The target was a YpoC-like domain-containing protein from Bacillaceae.

Target sequence: MYKKVPSSFCVAPFYRDGEEVYVDEGQDFITRQLSYPFMEDITAFTKPWQVNTTEAIRELQRTFTCQKDRHLALFKEGKGKEIAHEQLVMKAFMLQSLYWLNGQRVKLTQVAHDVHTFTHAPLNAADRVLFVLHGQGDRGFVQLCSFMEDLNKLNERVDLLKKLSKRGSQL

Starting nanobody, numbered sequentially along the chain: EVQLVESGGGLVQAGGSLGLSCSASGLIFSNHYNGWYRQAPGKQREFVARISHNDSAAYADTVKGRFTISRDNAKNTVYLQMNSLKPEDTAVYYCSSLKTGRPPYWGQGTLVTVSS

Here is the predicted structure of the unmutated complex.
Amino acid sequence: MYKKVPSSFCVAPFYRDGEEVYVDEGQDFITRQLSYPFMEDITAFTKPWQVNTTEAIRELQRTFTCQKDRHLALFKEGKGKEIAHEQLVMKAFMLQSLYWLNGQRVKLTQVAHDVHTFTHAPLNAADRVLFVLHGQGDRGFVQLCSFMEDLNKLNERVDLLKKLSKRGSQL
Amino acid sequence: EVQLVESGGGLVQAGGSLGLSCSASGLIFSNHYNGWYRQAPGKQREFVARISHNDSAAYADTVKGRFTISRDNAKNTVYLQMNSLKPEDTAVYYCSSLKTGRPPYWGQGTLVTVSS
Repeated sequence: MYKKVPSSFCVAPFYRDGEEVYVDEGQDFITRQLSYPFMEDITAFTKPWQVNTTEAIRELQRTFTCQKDRHLALFKEGKGKEIAHEQLVMKAFMLQSLYWLNGQRVKLTQVAHDVHTFTHAPLNAADRVLFVLHGQGDRGFVQLCSFMEDLNKLNERVDLLKKLSKRGSQL
Repeated sequence: EVQLVESGGGLVQAGGSLGLSCSASGLIFSNHYNGWYRQAPGKQREFVARISHNDSAAYADTVKGRFTISRDNAKNTVYLQMNSLKPEDTAVYYCSSLKTGRPPYWGQGTLVTVSS
């Protein structure tokens, strides 16, 4: 079924006011995430900021890594416009990973503010996030790759800390 | 303009095997995520398997170890090999094709019936 994108996600370049997304409850998590930017935040089907956060971020990371070399090659060929929609999904993965890691649903209108408040964020996160969101071509994408790698490492560290805390609680 | 056509559906006894294929026209599978979904009568369509453009595969827990997705880019065709079939695998099987940032394309479906 088609669903109107909530106004809180109608922020350039991701969505314009009045846009719709196709929602299919029979699709798996990653297929929804690949189809449109921010699908799990828009639909709240699985609520990855609350439930199974570590594995949800791992799935985004694996999927991003699968796309990385192809996107780099296309930028080098001057074909960045051909992957513009795909790049929006990849940028959404960065914001989703960062927000979910901090227990929050993405708030597109508050990104510049929120990144400064996060307990779990890569070094210089605010400047790097803005560079990725406003960047065009391969330089923006190279920073996106670097930031996603840092988020992957951070997700594993946070998961380890959760497991150690859980073991202590079960004494 | 874009067409996905499934074939290979039919009747099979429990414990048997069946191979499905999906051929495409109007798109190139090699830069897409390709998937299989199924819908049993009275149920929602559910994910079965997906193959990424780098041939990495993912499966629903209910089919892991029994089903194998593969792709032949030269033939622009994706396959689903189904082994150790069970009556609960009875469904219409749909092929899908997804380019990142676009809604997926769907085939018309092929019926698989697994008799007990």

All the structures and binding outcomes described here came from computation, and none was measured.

## Trial 1: T100R

The binder's Thr100, in CDR3, packed against target Leu34, Glu86 and Val89 and hydrogen-bonded to Gln67. With T100R present, the binder's hold was predicted to loosen sharply. No reliable pose emerged, perhaps because a long, charged arginine could not fit where the compact threonine had. The starting design remained the incumbent, the best so far.

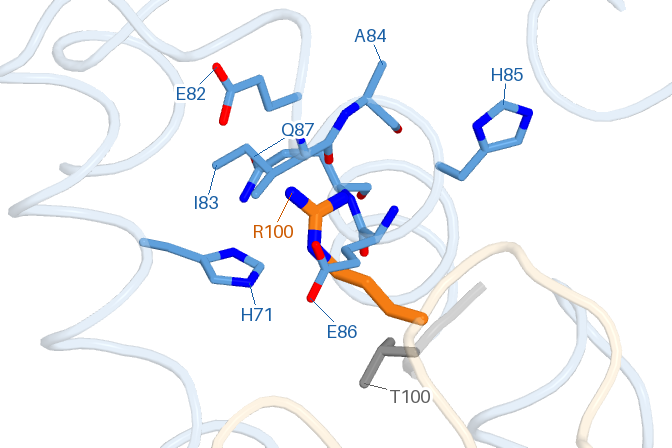
T100R laid onto the earlier pose near target His85, Glu86 and Gln87, with the old side chain gray, the new one orange and target residues blue. Only one of the repeated predictions is pictured each time, with dashes for its possible hydrogen bonds; the text follows the consensus of the predictions, so the two can differ.

## Trial 2: T100D and G101P

This trial changed Thr100 together with its neighbor Gly101, whose backbone hydrogen-bonded to that of target Leu34. The computed verdict was a heavy loss, and the pair was dropped. The complex could not be modelled with confidence. Aspartate may have been repelled by target Glu86, and proline has no backbone NH to donate, but the two effects could not be separated.

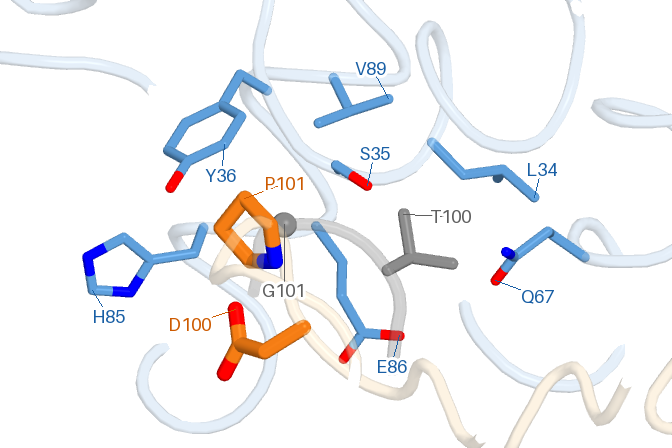
T100D and G101P laid onto the earlier pose near target Leu34, Ser35, Gln67 and Glu86.

## Trial 3: R50N

In CDR2, Arg50 formed a salt bridge with target Asp28, packed against Ile30 and hydrogen-bonded to Thr31. R50N was likely a major setback for predicted binding and was discarded. Its placement was uncertain, probably because asparagine has neither the charge nor the reach to pair with Asp28 in the same way.

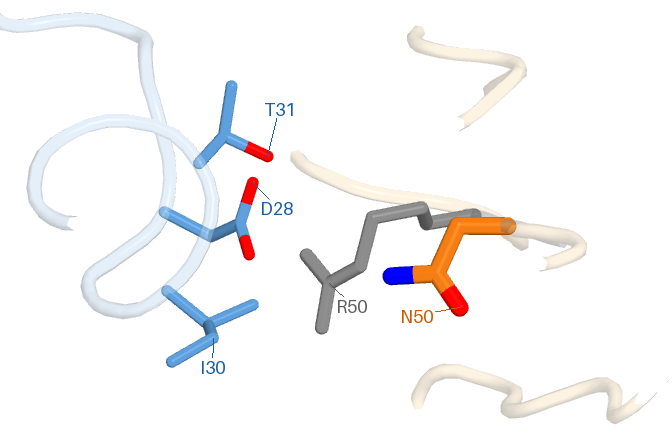
R50N with target Asp28, Ile30 and Thr31.

## Trial 4: N31D and H53Y

Asn31, in CDR1, had no lasting contact with the target. His53, in CDR2, lay against target Cys66 and Gln67 and hydrogen-bonded to the Cys66 backbone. Predicted binding improved after N31D and H53Y, making this the new incumbent.

Asp31 formed a salt bridge with target Arg70, while Tyr53 packed against Gln67 and Arg70 and hydrogen-bonded to Glu86. Engaging Arg70 plausibly helped, although neither mutation could be credited alone.

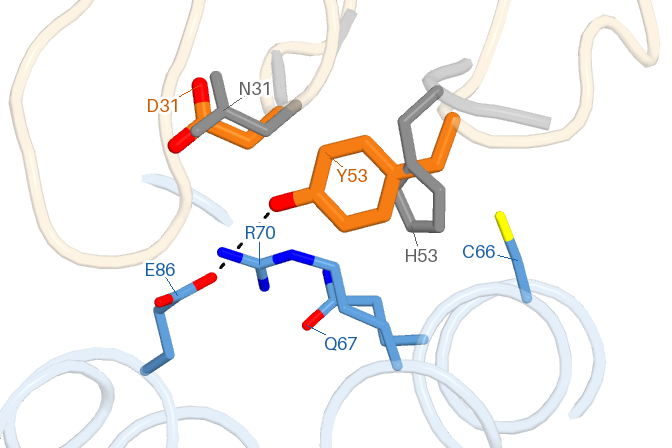
N31D and H53Y with target Cys66, Gln67, Arg70 and Glu86.

## Trial 5: R50Y

The incumbent's Arg50 still paired with target Asp28 and rested against Ile30. On the predictions, I'd call R50Y a loser for binding by a wide margin, and it was not kept. No dependable pose was found. Tyrosine is bulkier than asparagine but equally uncharged, suggesting that size could not replace the salt bridge.

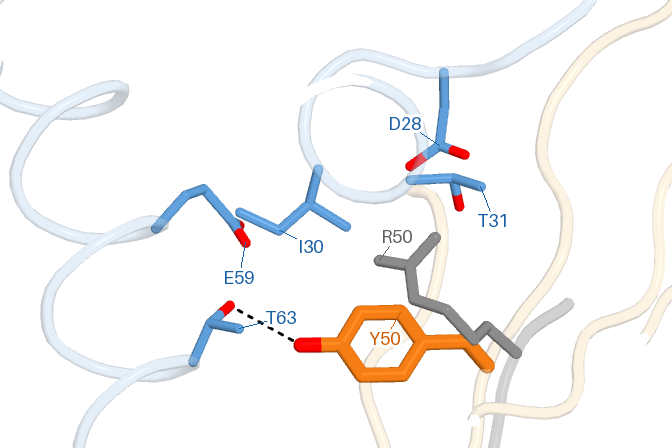
R50Y with target Asp28, Ile30, Thr31 and Thr63.

## Trial 6: T100S

Thr100 sat among target Leu34, Gln67, Glu86 and Val89, with its hydrogen bond to Gln67. Given T100S, the binder's grip was expected to weaken, so threonine stayed.

Ser100 touched Glu86 and hydrogen-bonded to the Leu34 backbone, and the binder's Gly101 gained a backbone bond to target Ser35. The contacts with Gln67 and Val89 were gone, however. Serine lacks only threonine's methyl group, so that small piece of packing probably mattered.

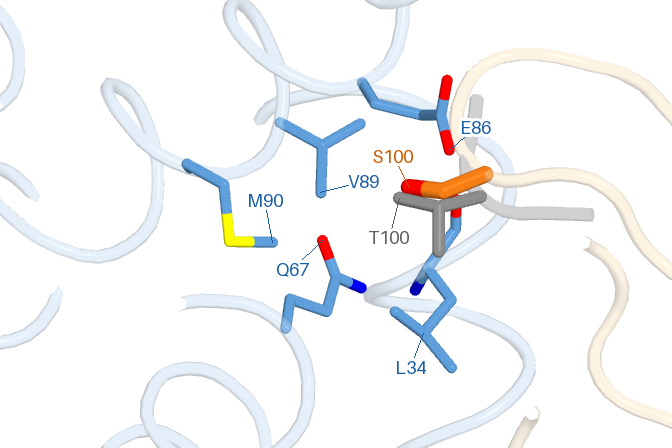
T100S with target Leu34, Gln67, Glu86 and Val89.

## Trial 7: T100Q

T100Q put a longer polar side chain into the same site between target Leu34, Gln67, Glu86 and Val89. The model returned a large loss, and the incumbent stood.

Gln100 preserved most of the packing and the Gln67 hydrogen bond, and added a bond to the Glu86 backbone. These contacts did not explain the result.

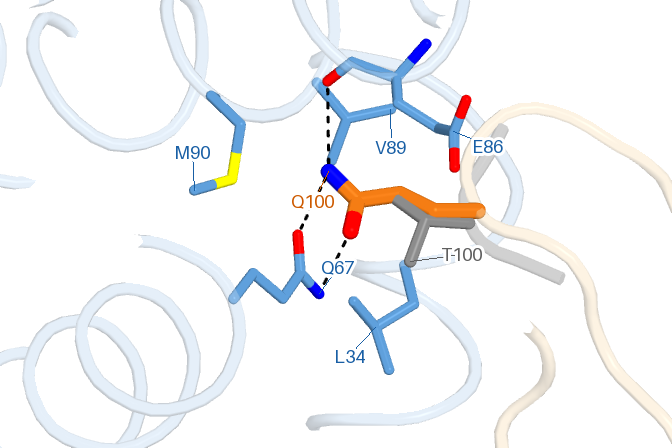
T100Q with target Leu34, Gln67, Glu86 and Val89.

## Trial 8: Y53W and P104A

Tyr53 packed against target Gln67 and Arg70 and hydrogen-bonded to Glu86, while Pro104, in CDR3, only grazed Gln27 and Ser35. The pair was predicted to be a setback and was set aside.

Trp53 packed against Cys66 and Arg70, trading the Glu86 bond for one to the Cys66 backbone. Ala104 brushed Gln27, and the binder's Leu98 lost contact with target Thr31. Either the larger ring or a less rigid CDR3 could have been responsible.

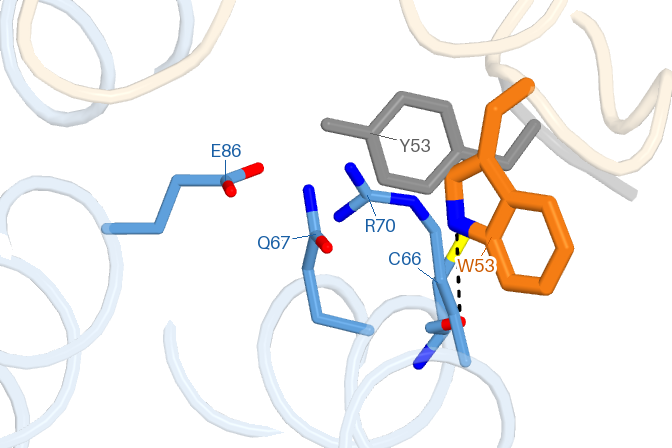
Y53W with target Cys66, Gln67, Arg70 and Glu86.

## Trial 9: D31V and G101D

The binder's Asp31 held the salt bridge to target Arg70, and Gly101 made its backbone bond to Leu34. Modelled binding deteriorated greatly after D31V and G101D, and neither was retained. The pose was unreliable. Valine removed a charge partner for Arg70, and aspartate brought a charge close to the nonpolar Leu34 and Val89, so either might have done the damage.

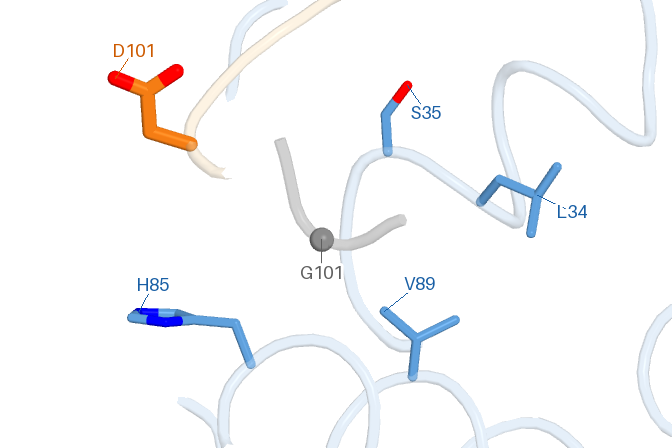
G101D laid onto the earlier pose near target Leu34, Ser35, His85 and Val89.

## Trial 10: L98Q and P104Y

In CDR3, Leu98 packed against target Thr31, Leu34 and Ser35, while Pro104 was marginally in contact with Gln27 and Ser35. I'd call L98Q with P104Y a heavy predicted loser, and the incumbent was unchanged. The model found no convincing complex. Glutamine may have spoiled a hydrophobic contact, or tyrosine may have crowded the interface.

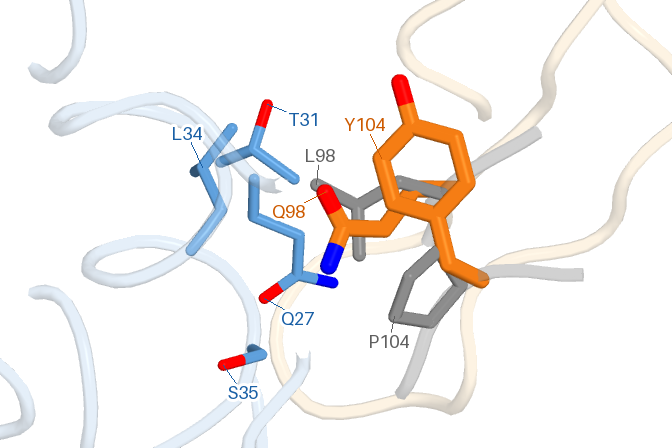
L98Q and P104Y with target Gln27, Thr31, Leu34 and Ser35.

## Trial 11: G101F

Having no side chain, Gly101 held target Leu34 through a backbone hydrogen bond alone. With G101F in place, the binder's hold was predicted to tighten, and this design became the incumbent.

Phe101 packed against target Tyr15, Tyr36, Pro37, His85 and Leu88, and its backbone bonded to Ser35. The ring probably filled a largely hydrophobic pocket that glycine had left empty. Other contacts shifted too: the binder's Thr100 now bonded to the Leu34 backbone, Asn54 and Ser56 gained contacts with Cys66, and framework Arg45 lost its salt bridge to Asp24.

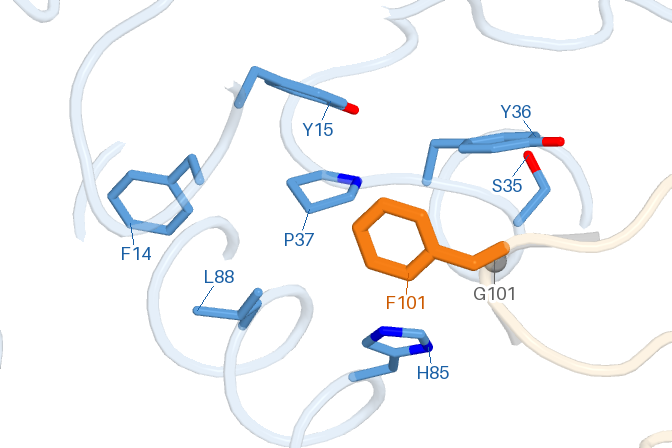
G101F, with the old binder laid onto the new pose, among target Tyr15, Tyr36, Pro37, His85 and Leu88.

## Trial 12: P103L

Pro103, in CDR3, now rested against target Tyr2 and Tyr22. For P103L the computed verdict was a steep loss, so proline stayed.

Leu103 packed against Tyr22 and Tyr36. The binder's Arg45 regained target Asp24, but Arg50 lost its bond to Thr31, and Asn54 and Ser56 lost their Cys66 contacts. Proline's rigidity may have held CDR3 in a shape that suited the wider interface.

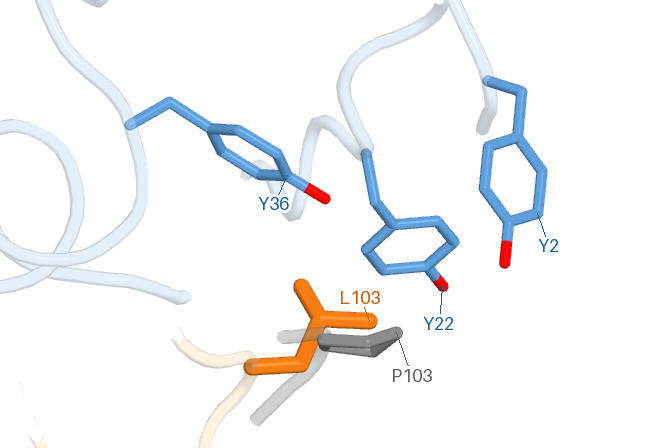
P103L with target Tyr2, Tyr22 and Tyr36.

## Trial 13: Y53P

At this stage, the binder's Tyr53 packed against target Arg70 and hydrogen-bonded to Glu86. Y53P was likely an improvement, according to the model, and was carried forward.

Pro53 kept only the Arg70 packing, but the binder's Tyr33 switched its hydrogen bond from Gln67 to Glu86, and Ser52 and Asn54 both bonded to Gln67. The small, rigid residue may have shaped CDR2 so that its neighbors could make these bonds.

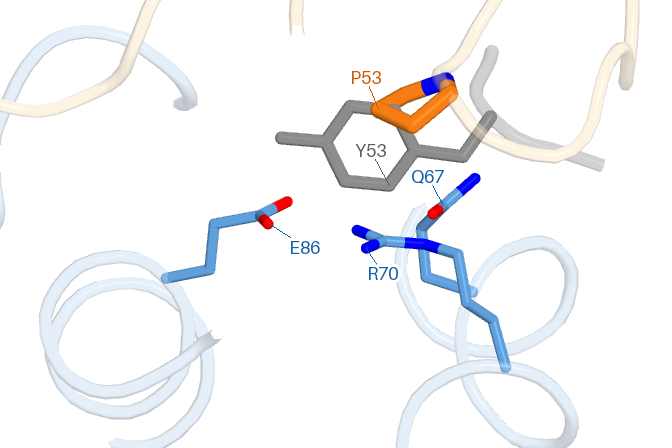
Y53P with target Gln67, Arg70 and Glu86.

## Trial 14: T100L

In the new incumbent, Thr100 hydrogen-bonded to the backbone of target Leu34 and packed against His85 and Glu86. Predicted binding fell steeply after T100L, which was rejected.

Leu100 touched Leu34 and Glu86 but made no hydrogen bond. The binder's Phe101 also lost contact with target Tyr15, as did Tyr33 with Gln67. Taken with the earlier substitutions, this suggested a site needing both threonine's compact, branched shape and its hydroxyl.

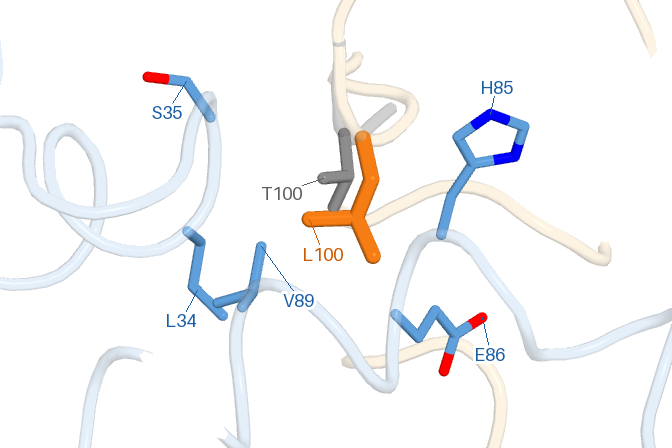
T100L with target Leu34, His85, Glu86 and Val89.

## Trial 15: R50Y and L98V

The binder's Arg50 engaged target Asp28, Ile30 and Thr31, and Leu98 lay against Thr31, Leu34 and Ser35. I'd call this pair a loser by a long way in predicted binding, and it was not adopted.

Tyr50 bonded to Thr63 and touched Cys66, leaving Asp28, while the shorter Val98 reached only Leu34. The binder's Ser52 and Asn54 lost their bonds to Gln67. Since R50Y had already fared badly alone, the missing salt bridge was a likely cause, and valine's share remained unknown.

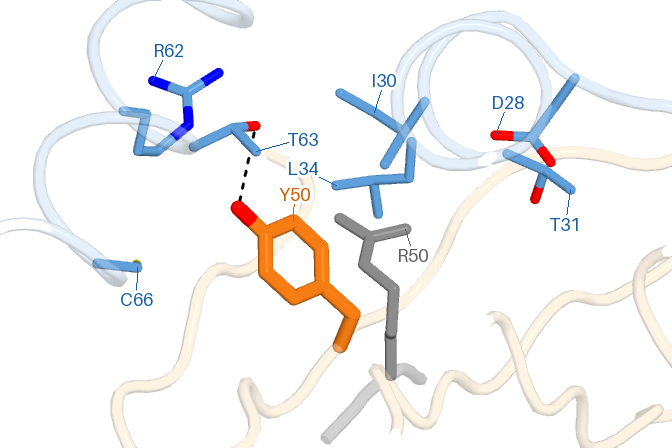
R50Y with target Asp28, Ile30, Thr31, Thr63 and Cys66.

## Trial 16: R102W

Arg102, in CDR3, by now only skimmed target Ser35 and Tyr36. With R102W present, the binder's hold was expected to slacken drastically, and arginine stayed. No trustworthy pose resulted. Such light contacts did not explain the loss, though tryptophan might have disturbed the loop beside Phe101.

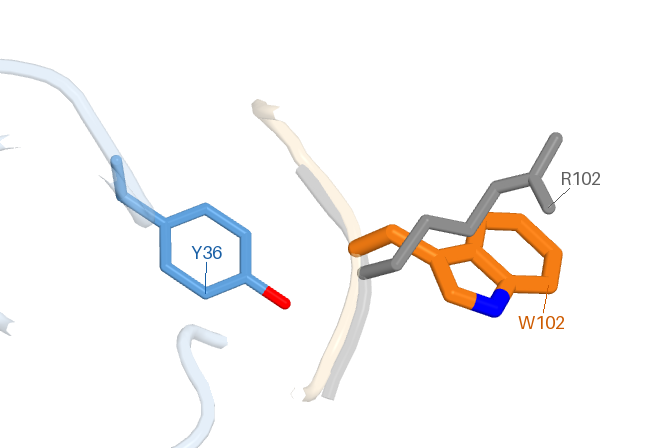
R102W with target Tyr36.

## What this target wants

The best design came from trial 13 and differed from the start by N31D, H53P and G101F. Its predicted binding was far better than the starting design's, and its interface was modelled with confidence.

Final sequence: EVQLVESGGGLVQAGGSLGLSCSASGLIFSDHYNGWYRQAPGKQREFVARISPNDSAAYADTVKGRFTISRDNAKNTVYLQMNSLKPEDTAVYYCSSLKTFRPPYWGQGTLVTVSS

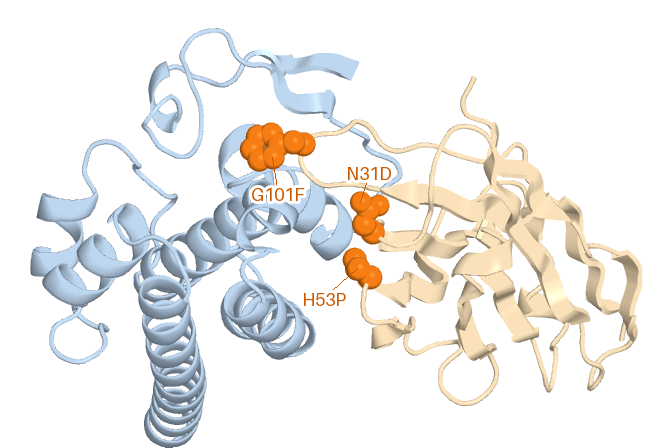
The final complex, with the target pale blue, the binder pale orange and the side chains that differ from the start as orange spheres.

In CDR3, the predictions favored phenylalanine at 101, in the pocket lined by target Tyr15, Tyr36, Pro37, His85 and Leu88. They also favored threonine at 100, bonded to the Leu34 backbone, and proline at 103, against Tyr22. Leu98 covered target Thr31, Leu34 and Ser35, although it was never changed alone.

In CDR2, they favored a long, positive side chain at 50 for target Asp28, and proline at 53 against Arg70, flanked by Ser52 and Asn54 bonding to Gln67. In CDR1, Tyr33 bonded to target Glu86. Asp31 was retained, but its benefit was never isolated and its salt bridge was not among the final contacts. Framework Tyr37, Phe47 and Trp106, all untested, met the target between Asp24 and Thr31.

The predictions argued against removing the charge at binder position 50, making Thr100 larger or smaller, and putting tryptophan at 102 or leucine at 103. Proline or aspartate at 101 and replacements for Pro104 appeared only in losing pairs, so they were suspect rather than excluded.